The target is a MerR regulatory protein from Actinomycetes, a member of a family of bacterial transcription regulators.

Target sequence: MTERTRGVFAISVAADMVAMQIQNLRVYERRGLVDPDRTAGGTRLYSPADIDRLHRIRDLLAAGLNLAGIAEVLRLEDRVRRLEGEVERLRGRRTP

The binding site is mostly helical and draws on two stretches of the target. One supplies polar Gln21, Gln23 and Asn24, positively charged Arg26, Arg30 and Arg31, and the largely nonpolar Val27 and Tyr28. The other runs from Arg58 through Leu61 and a short loop to Leu67.

The starting design is an 84-residue minibinder: SEERRALNEAAYRELIEEFKKAGDKVTKEQTIAAFKKVIETFNSPLLAGLLDDGLAFFDVIDEDESGEITFEEAKSVAKSALNL

In silico complex, binder last:
Amino acid sequence: MTERTRGVFAISVAADMVAMQIQNLRVYERRGLVDPDRTAGGTRLYSPADIDRLHRIRDLLAAGLNLAGIAEVLRLEDRVRRLEGEVERLRGRRTP
Amino acid sequence: SEERRALNEAAYRELIEEFKKAGDKVTKEQTIAAFKKVIETFNSPLLAGLLDDGLAFFDVIDEDESGEITFEEAKSVAKSALNL
Repeated sequence: MTERTRGVFAISVAADMVAMQIQNLRVYERRGLVDPDRTAGGTRLYSPADIDRLHRIRDLLAAGLNLAGIAEVLRLEDRVRRLEGEVERLRGRRTP
Repeated sequence: SEERRALNEAAYRELIEEFKKAGDKVTKEQTIAAFKKVIETFNSPLLAGLLDDGLAFFDVIDEDESGEITFEEAKSVAKSALNL
């Protein structure tokens, strides 16, 4: 587990950081848009990467997407990153 | 966009009128009916996800699964689902 993906922020802190209501973060988790860590006692802990994800969700909501649309955009962004990495790998095989 | 926000605000006002018919408490069934009516009334693809999103917010607020929320909580559900 990298430092970016280690859960460190309680839900109330995460909500304040992204200017969202706590209950909205719970909906996003339930819909699979964010996946925070849990303590042994079941308390949610958000990582820095989770905070970045929540900021992205806020931006997409402001752009007018519903939650299903946001989920699809996030999926496609992951695919684009994977494909861009493959393109860079293939370009790196060209002789200089 | 200004047009998307105007639509969402109009949809919110219609949802509130439907919730008022339920009185002090709004059941899950009444919430579904209200969302469906608003979706039919505006007939806009921009509201296509309203029911599913609204139910997600309802279920989080209705933690004890009583099937009822207060009128103020129903307003919060509508605001969250319409990003207002």

Every structure and outcome described here is computed rather than measured, so each statement about binding is a prediction.

The binder initially meets the target mainly through Asp53, Phe57 and Val60 of helix 3 and Glu63 of the following loop. Its Arg4, Ser80 and Asn83 add hydrogen bonds. Each variant is made from, and compared with, the current lead, which at first is the starting design. All replacements are in the binder.

## Variant 1: positions 61, 76 and 83

Changing isoleucine 61 to leucine, serine 76 to histidine and asparagine 83 to isoleucine gives a variant that ranks worse. In the lead, Ile61 of helix 3 grazes target Gln23, and Ser76 of helix 4 grazes Gln21 and Gln23. Asn83, in the terminal loop, rests against target Leu61 and hydrogen bonds to its backbone.

An isoleucine side chain cannot make that bond, and histidine may crowd the glutamines. The variant has no reliably predicted position on the target, however, and the three effects cannot be separated.

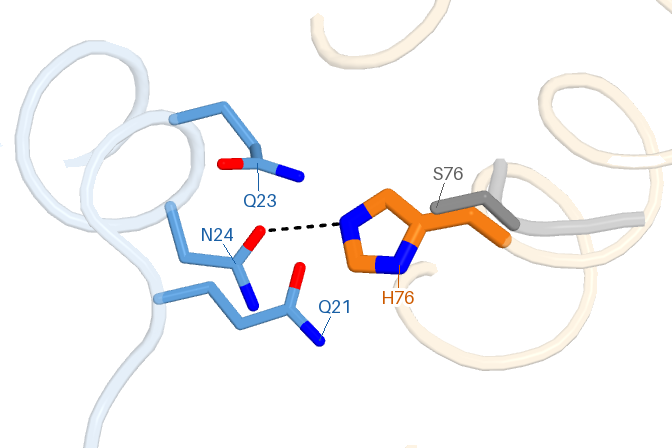
Serine 76 to histidine near target Gln21, Gln23 and Asn24, with the old side chain gray, the new one orange and target residues blue. These views use one predicted model apiece and draw its polar contacts as dashes; some don't hold up in repeat predictions, and the text doesn't count them.

## Variant 2: positions 57, 60 and 83

This variant combines phenylalanine 57 to tryptophan, valine 60 to tyrosine and asparagine 83 to isoleucine, and it ranks far worse. On helix 3, Phe57 lies against target Asn24 and Val27, while Val60 fits against Gln23, Arg26 and Val27. Enlarging both may overfill this face, and the Asn83 side chain is again removed. No dependable complex emerges to show which matters most.

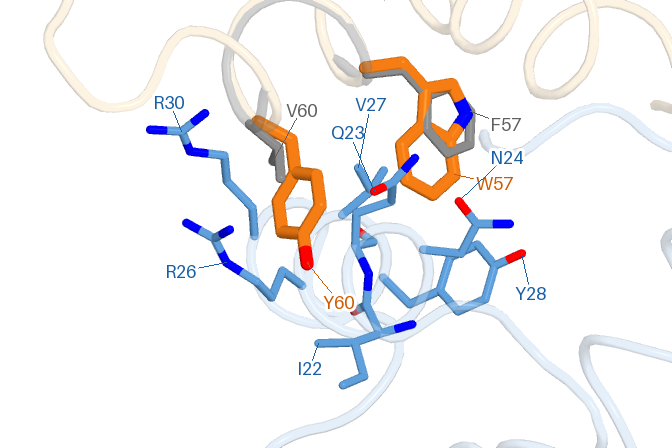
Valine 60 to tyrosine and phenylalanine 57 to tryptophan, superimposed on the lead's pose near target Gln23, Asn24, Arg26 and Val27.

## Variant 3: position 57

On its own, phenylalanine 57 to leucine ranks far worse. Leucine is still hydrophobic, but it lacks the broad ring that covers target Asn24 and Val27, and the binder's placement becomes uncertain. The starting interface seems to have too little other nonpolar packing to spare that ring.

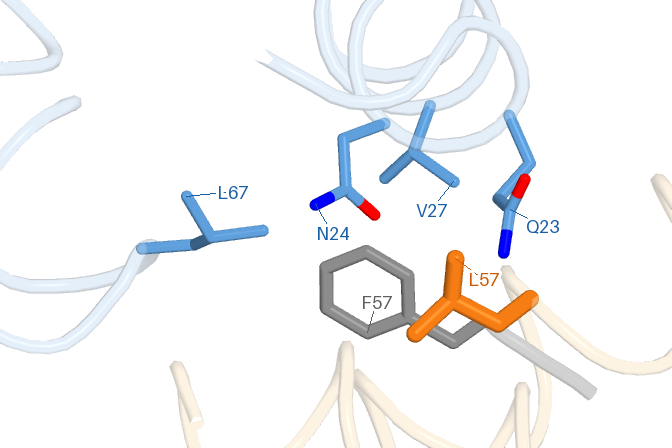
Phenylalanine 57 to leucine beside target Gln23, Asn24, Val27 and Leu67.

## Variant 4: positions 53, 56 and 61

Together, aspartate 53 to glutamate, alanine 56 to glutamate and isoleucine 61 to alanine are expected to hurt. All lie in helix 3. Asp53 forms a salt bridge with target Arg31, touches Leu67 and hydrogen bonds to its backbone. Ala56 brushes target Val27 and Arg31, as Ile61 does Gln23.

Glutamate keeps the charge at position 53 but reaches farther, which may spoil the geometry, and at 56 it brings charge close to a nonpolar valine. Without a trustworthy model of the complex, both explanations remain tentative.

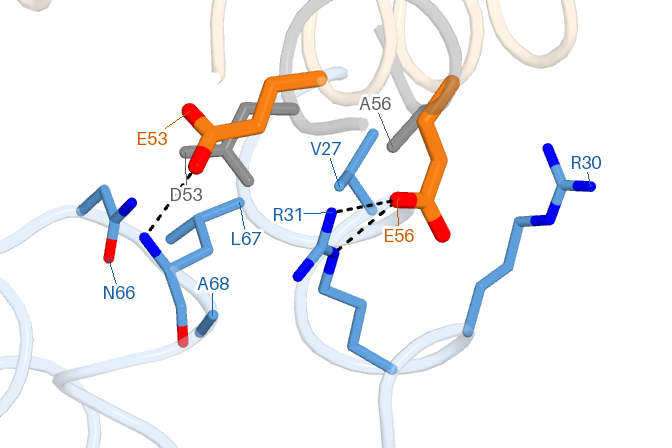
Aspartate 53 to glutamate and alanine 56 to glutamate near target Val27, Arg30, Arg31 and Leu67.

## Variant 5: position 60

The single replacement valine 60 to tryptophan ranks far worse. Compact valine nestles against target Gln23, Arg26 and Val27, whereas the tryptophan variant finds no convincing fit. The bulky indole probably keeps helix 3 from lying close to the target.

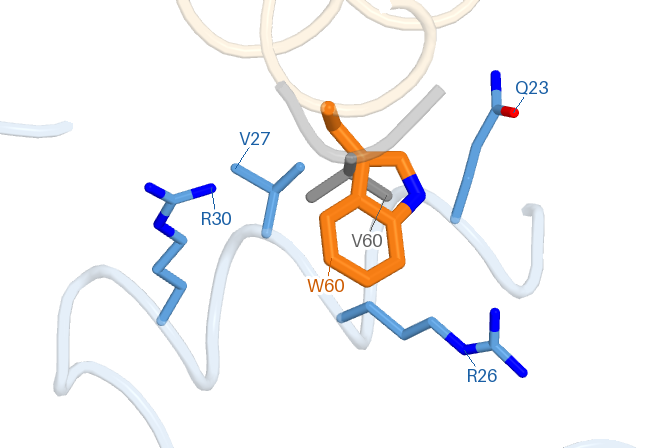
Valine 60 to tryptophan among target Gln23, Arg26, Val27 and Arg30.

## Variant 6: position 63

Changing glutamate 63 to tryptophan is expected to hurt greatly. This loop glutamate both leans on target Arg26 and forms a salt bridge with it. Tryptophan can stack against arginine in principle, but here no reliable arrangement is predicted, suggesting that a ring is a poor substitute for the charge pair.

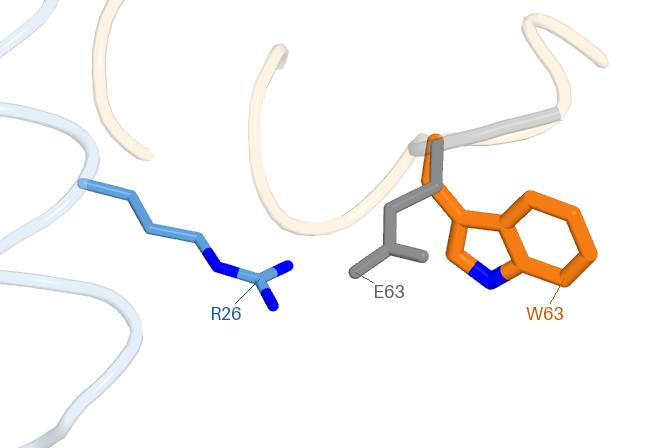
Glutamate 63 to tryptophan beside target Arg26.

## Variant 7: position 57

With phenylalanine 57 to asparagine, the design ranks far worse. A small polar amide takes the place of the ring against target Asn24 and Val27, and the binding mode is left undefined. As with leucine, the likely cost is lost nonpolar contact that nothing else makes up.

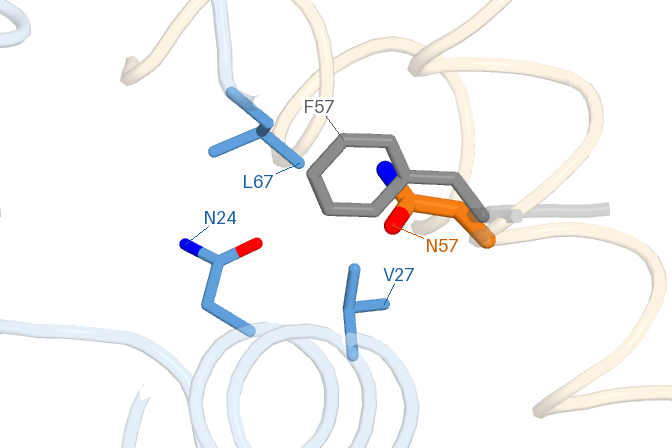
Phenylalanine 57 to asparagine near target Asn24, Val27 and Leu67.

## Variant 8: positions 53 and 57

Pairing aspartate 53 to glutamine with phenylalanine 57 to alanine produces a variant that ranks far worse. Neutral glutamine cannot keep the salt bridge to target Arg31, and alanine offers only a methyl group toward Asn24 and Val27. The complex cannot be modelled with confidence. Losing the ring could be explanation enough, so little is learned about glutamine.

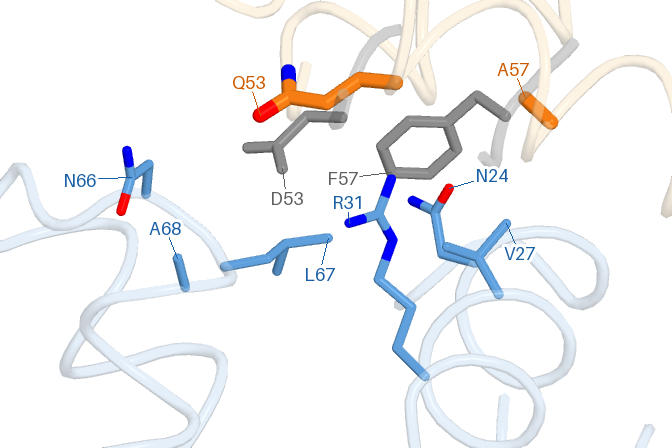
Aspartate 53 to glutamine and phenylalanine 57 to alanine near target Asn24, Val27, Arg31 and Leu67.

## Variant 9: positions 59 and 60

The combination of aspartate 59 to asparagine and valine 60 to alanine ranks far worse. Asp59 of helix 3 only skims target Arg30, though its charge may attract the arginine. Alanine at 60 would leave less packing against target Gln23, Arg26 and Val27. No clear pose results, and either replacement could be responsible. Taken with variant 5, this hints that position 60 prefers a moderate size.

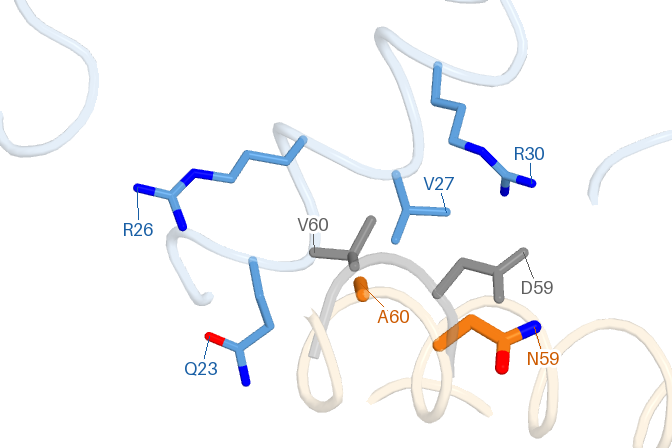
Valine 60 to alanine and aspartate 59 to asparagine near target Gln23, Arg26, Val27 and Arg30.

## Variant 10: positions 59 and 63

Aspartate 59 to histidine and glutamate 63 to aspartate are jointly expected to hurt a great deal. The first removes a negative charge near target Arg30. The second keeps its charge but is shorter by a methylene, and may no longer reach target Arg26 well. The predicted placement is too uncertain to confirm either idea, and the starting design remains the current lead.

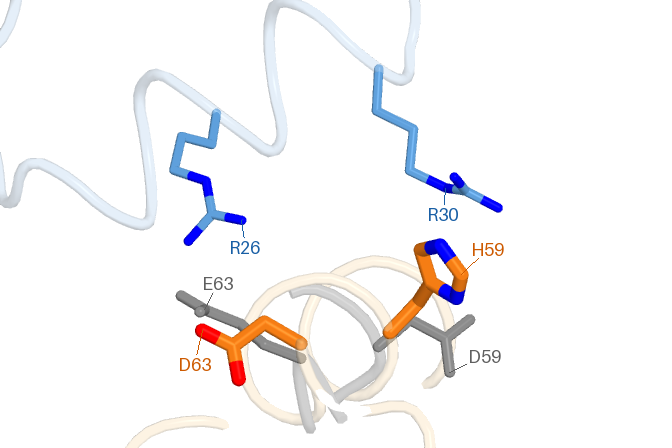
Aspartate 59 to histidine and glutamate 63 to aspartate beside target Arg26 and Arg30.

## Variant 11: positions 53, 57 and 77

Changing aspartate 53 to phenylalanine, phenylalanine 57 to leucine and valine 77 to isoleucine gives a variant that ranks better. Position 53 gives up its salt bridge and hydrogen bond, and the new ring settles against target Val27, Tyr28, Leu61 and Leu67, a hydrophobic patch spanning both stretches of the site. Leu57 contacts target Gln23 and Val27. In helix 4, Ile77 just reaches Gln23, where valine had no lasting contact.

Other binder residues adjust. Asp52 takes over the salt bridge to target Arg31, Ala56 closes against Val27, and Ser80 gains a backbone hydrogen bond with Asn24, while Asn83 loses its packing against target Leu61.

Leucine 57 alone ranks far worse, so its effect depends on its surroundings. Plausibly, Phe53 supplies the nonpolar anchor that makes a ring at 57 dispensable, although no variant isolates it. All three replacements pass into the current lead.

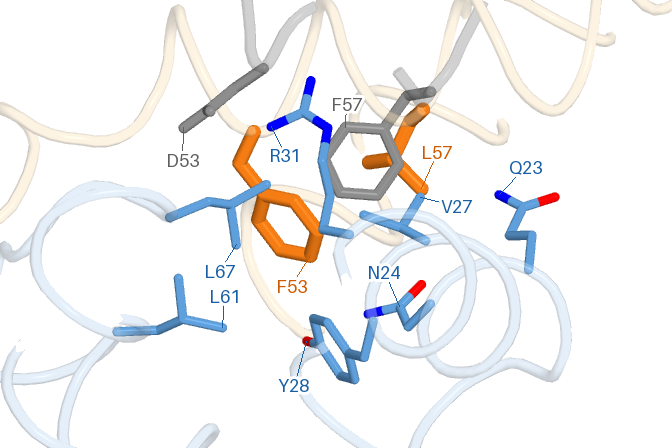
Aspartate 53 to phenylalanine and phenylalanine 57 to leucine with target Gln23, Val27, Tyr28, Leu61 and Leu67.

## Variant 12: position 65

After the replacement glutamate 65 to lysine, the design ranks about the same. The loop glutamate has no persistent target contact, and lysine brings a positive charge near target Arg30. Any repulsion appears minor, perhaps because solvent screens it. The current lead keeps Glu65.

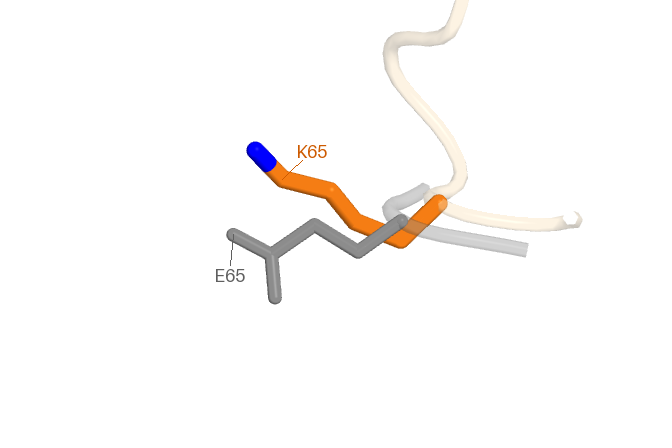
Glutamate 65 to lysine, with no target residue near enough to be drawn.

## Variant 13: positions 53, 80 and 83

A variant carrying phenylalanine 53 to lysine, serine 80 to tyrosine and asparagine 83 to tyrosine ranks far worse. Lysine would put a charge into the hydrophobic patch. Ser80, in helix 4, hydrogen bonds with target Gln21, Gln23 and Asn24, in a space probably too tight for tyrosine. Asn83 by now only grazes target Ala19, so it has less to lose. No credible complex is predicted, and the blame cannot be divided.

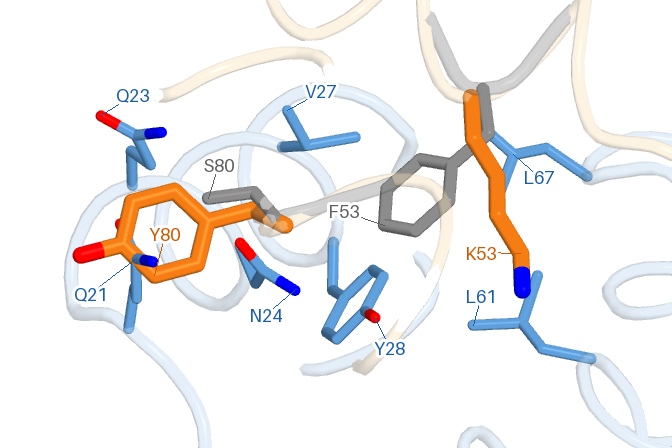
Serine 80 to tyrosine and phenylalanine 53 to lysine, superimposed on the lead's pose near target Gln21, Asn24, Tyr28 and Leu67.

## Variant 14: positions 53 and 61

Phenylalanine 53 to asparagine, made with isoleucine 61 to glutamate, is expected to hurt severely. Asparagine is too small and polar to cover the patch as the ring does, and glutamate puts a charge where the binder's Ile61 now rests against target Gln23. The binder loses its well-defined placement, consistent with a need for nonpolar packing at one or both positions.

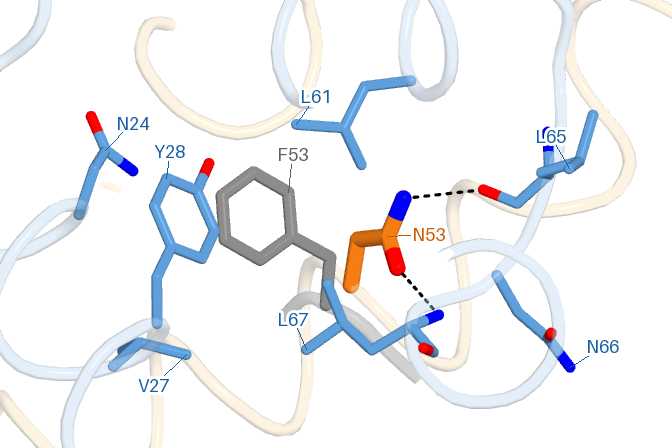
Phenylalanine 53 to asparagine facing target Val27, Tyr28, Leu61 and Leu67.

## Variant 15: position 12

The single replacement tyrosine 12 to lysine ranks better. Neither side chain at this helix 1 position makes sustained contact with the target, so the contacts do not explain the gain. An effect on the binder's own fold or charge is possible. Lys12 joins the current lead.

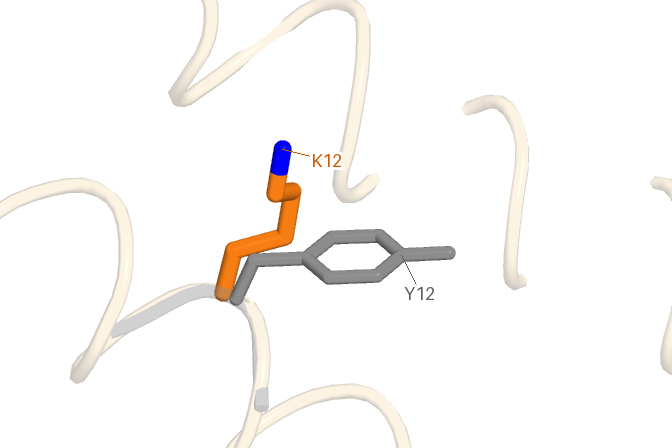
Tyrosine 12 to lysine, with no target residue close enough to show.

## Variant 16: positions 6 and 32

Together, alanine 6 to arginine and isoleucine 32 to threonine are expected to help. These positions, in helices 1 and 2 respectively, have no consistent target contact before or after. The interface again offers no explanation, and neither replacement can be credited alone. Both are kept.

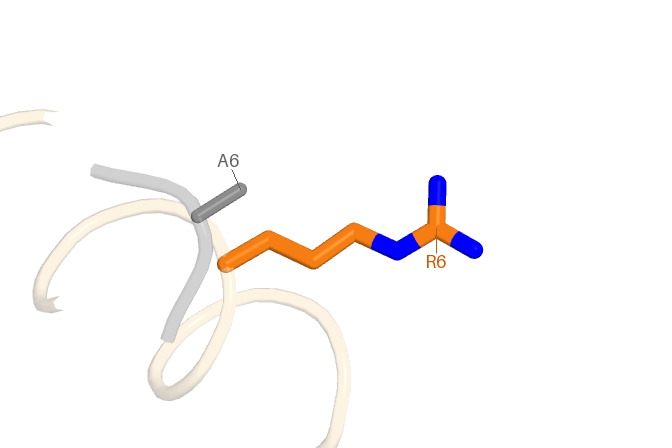
Alanine 6 to arginine, with no target residue within drawing range.

## What the target wants from a binder

Variant 16 is the best design overall and ranks far better than the start, with a confidently predicted interface. It carries Arg6, Lys12, Thr32, Phe53, Leu57 and Ile77.

Final sequence: SEERRRLNEAAKRELIEEFKKAGDKVTKEQTTAAFKKVIETFNSPLLAGLLDFGLALFDVIDEDESGEITFEEAKSIAKSALNL

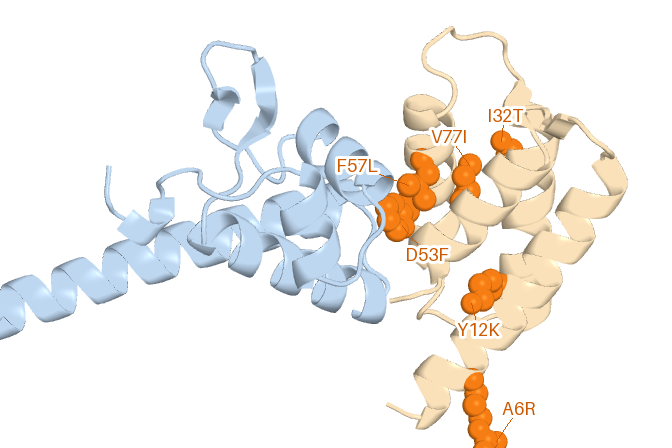
The whole final complex, with the target pale blue, the binder pale orange and side chains that differ from the start as orange spheres.

The predictions favor a nonpolar face on binder helix 3, centered on target Val27. An aromatic ring at position 53 covers the patch that Val27 forms with target Tyr28, Leu61 and Leu67, and the binder's aliphatic Ala56, Leu57, Val60 and Ile61 extend the packing toward target Gln23.

Around this face, they favor acidic residues at binder positions 52 and 63, paired with target Arg31 and Arg26, and small hydrogen-bonding serines at 76 and 80, facing the cluster of target Gln21, Gln23 and Asn24. The binder's Arg4, Leu46 and Gly49 meet target Ala62, Ala63 and Gly64 respectively, and its Leu84 lies against target Arg58 and Leu61, although no variant tests these positions.

The predictions disfavor tryptophan at 60 or 63, and shrinking residue 57 without added packing nearby. Less directly, since the evidence comes from combined replacements, they argue against lysine or asparagine in place of Phe53, a large ring at 80, and shorter side chains at 60 or 63.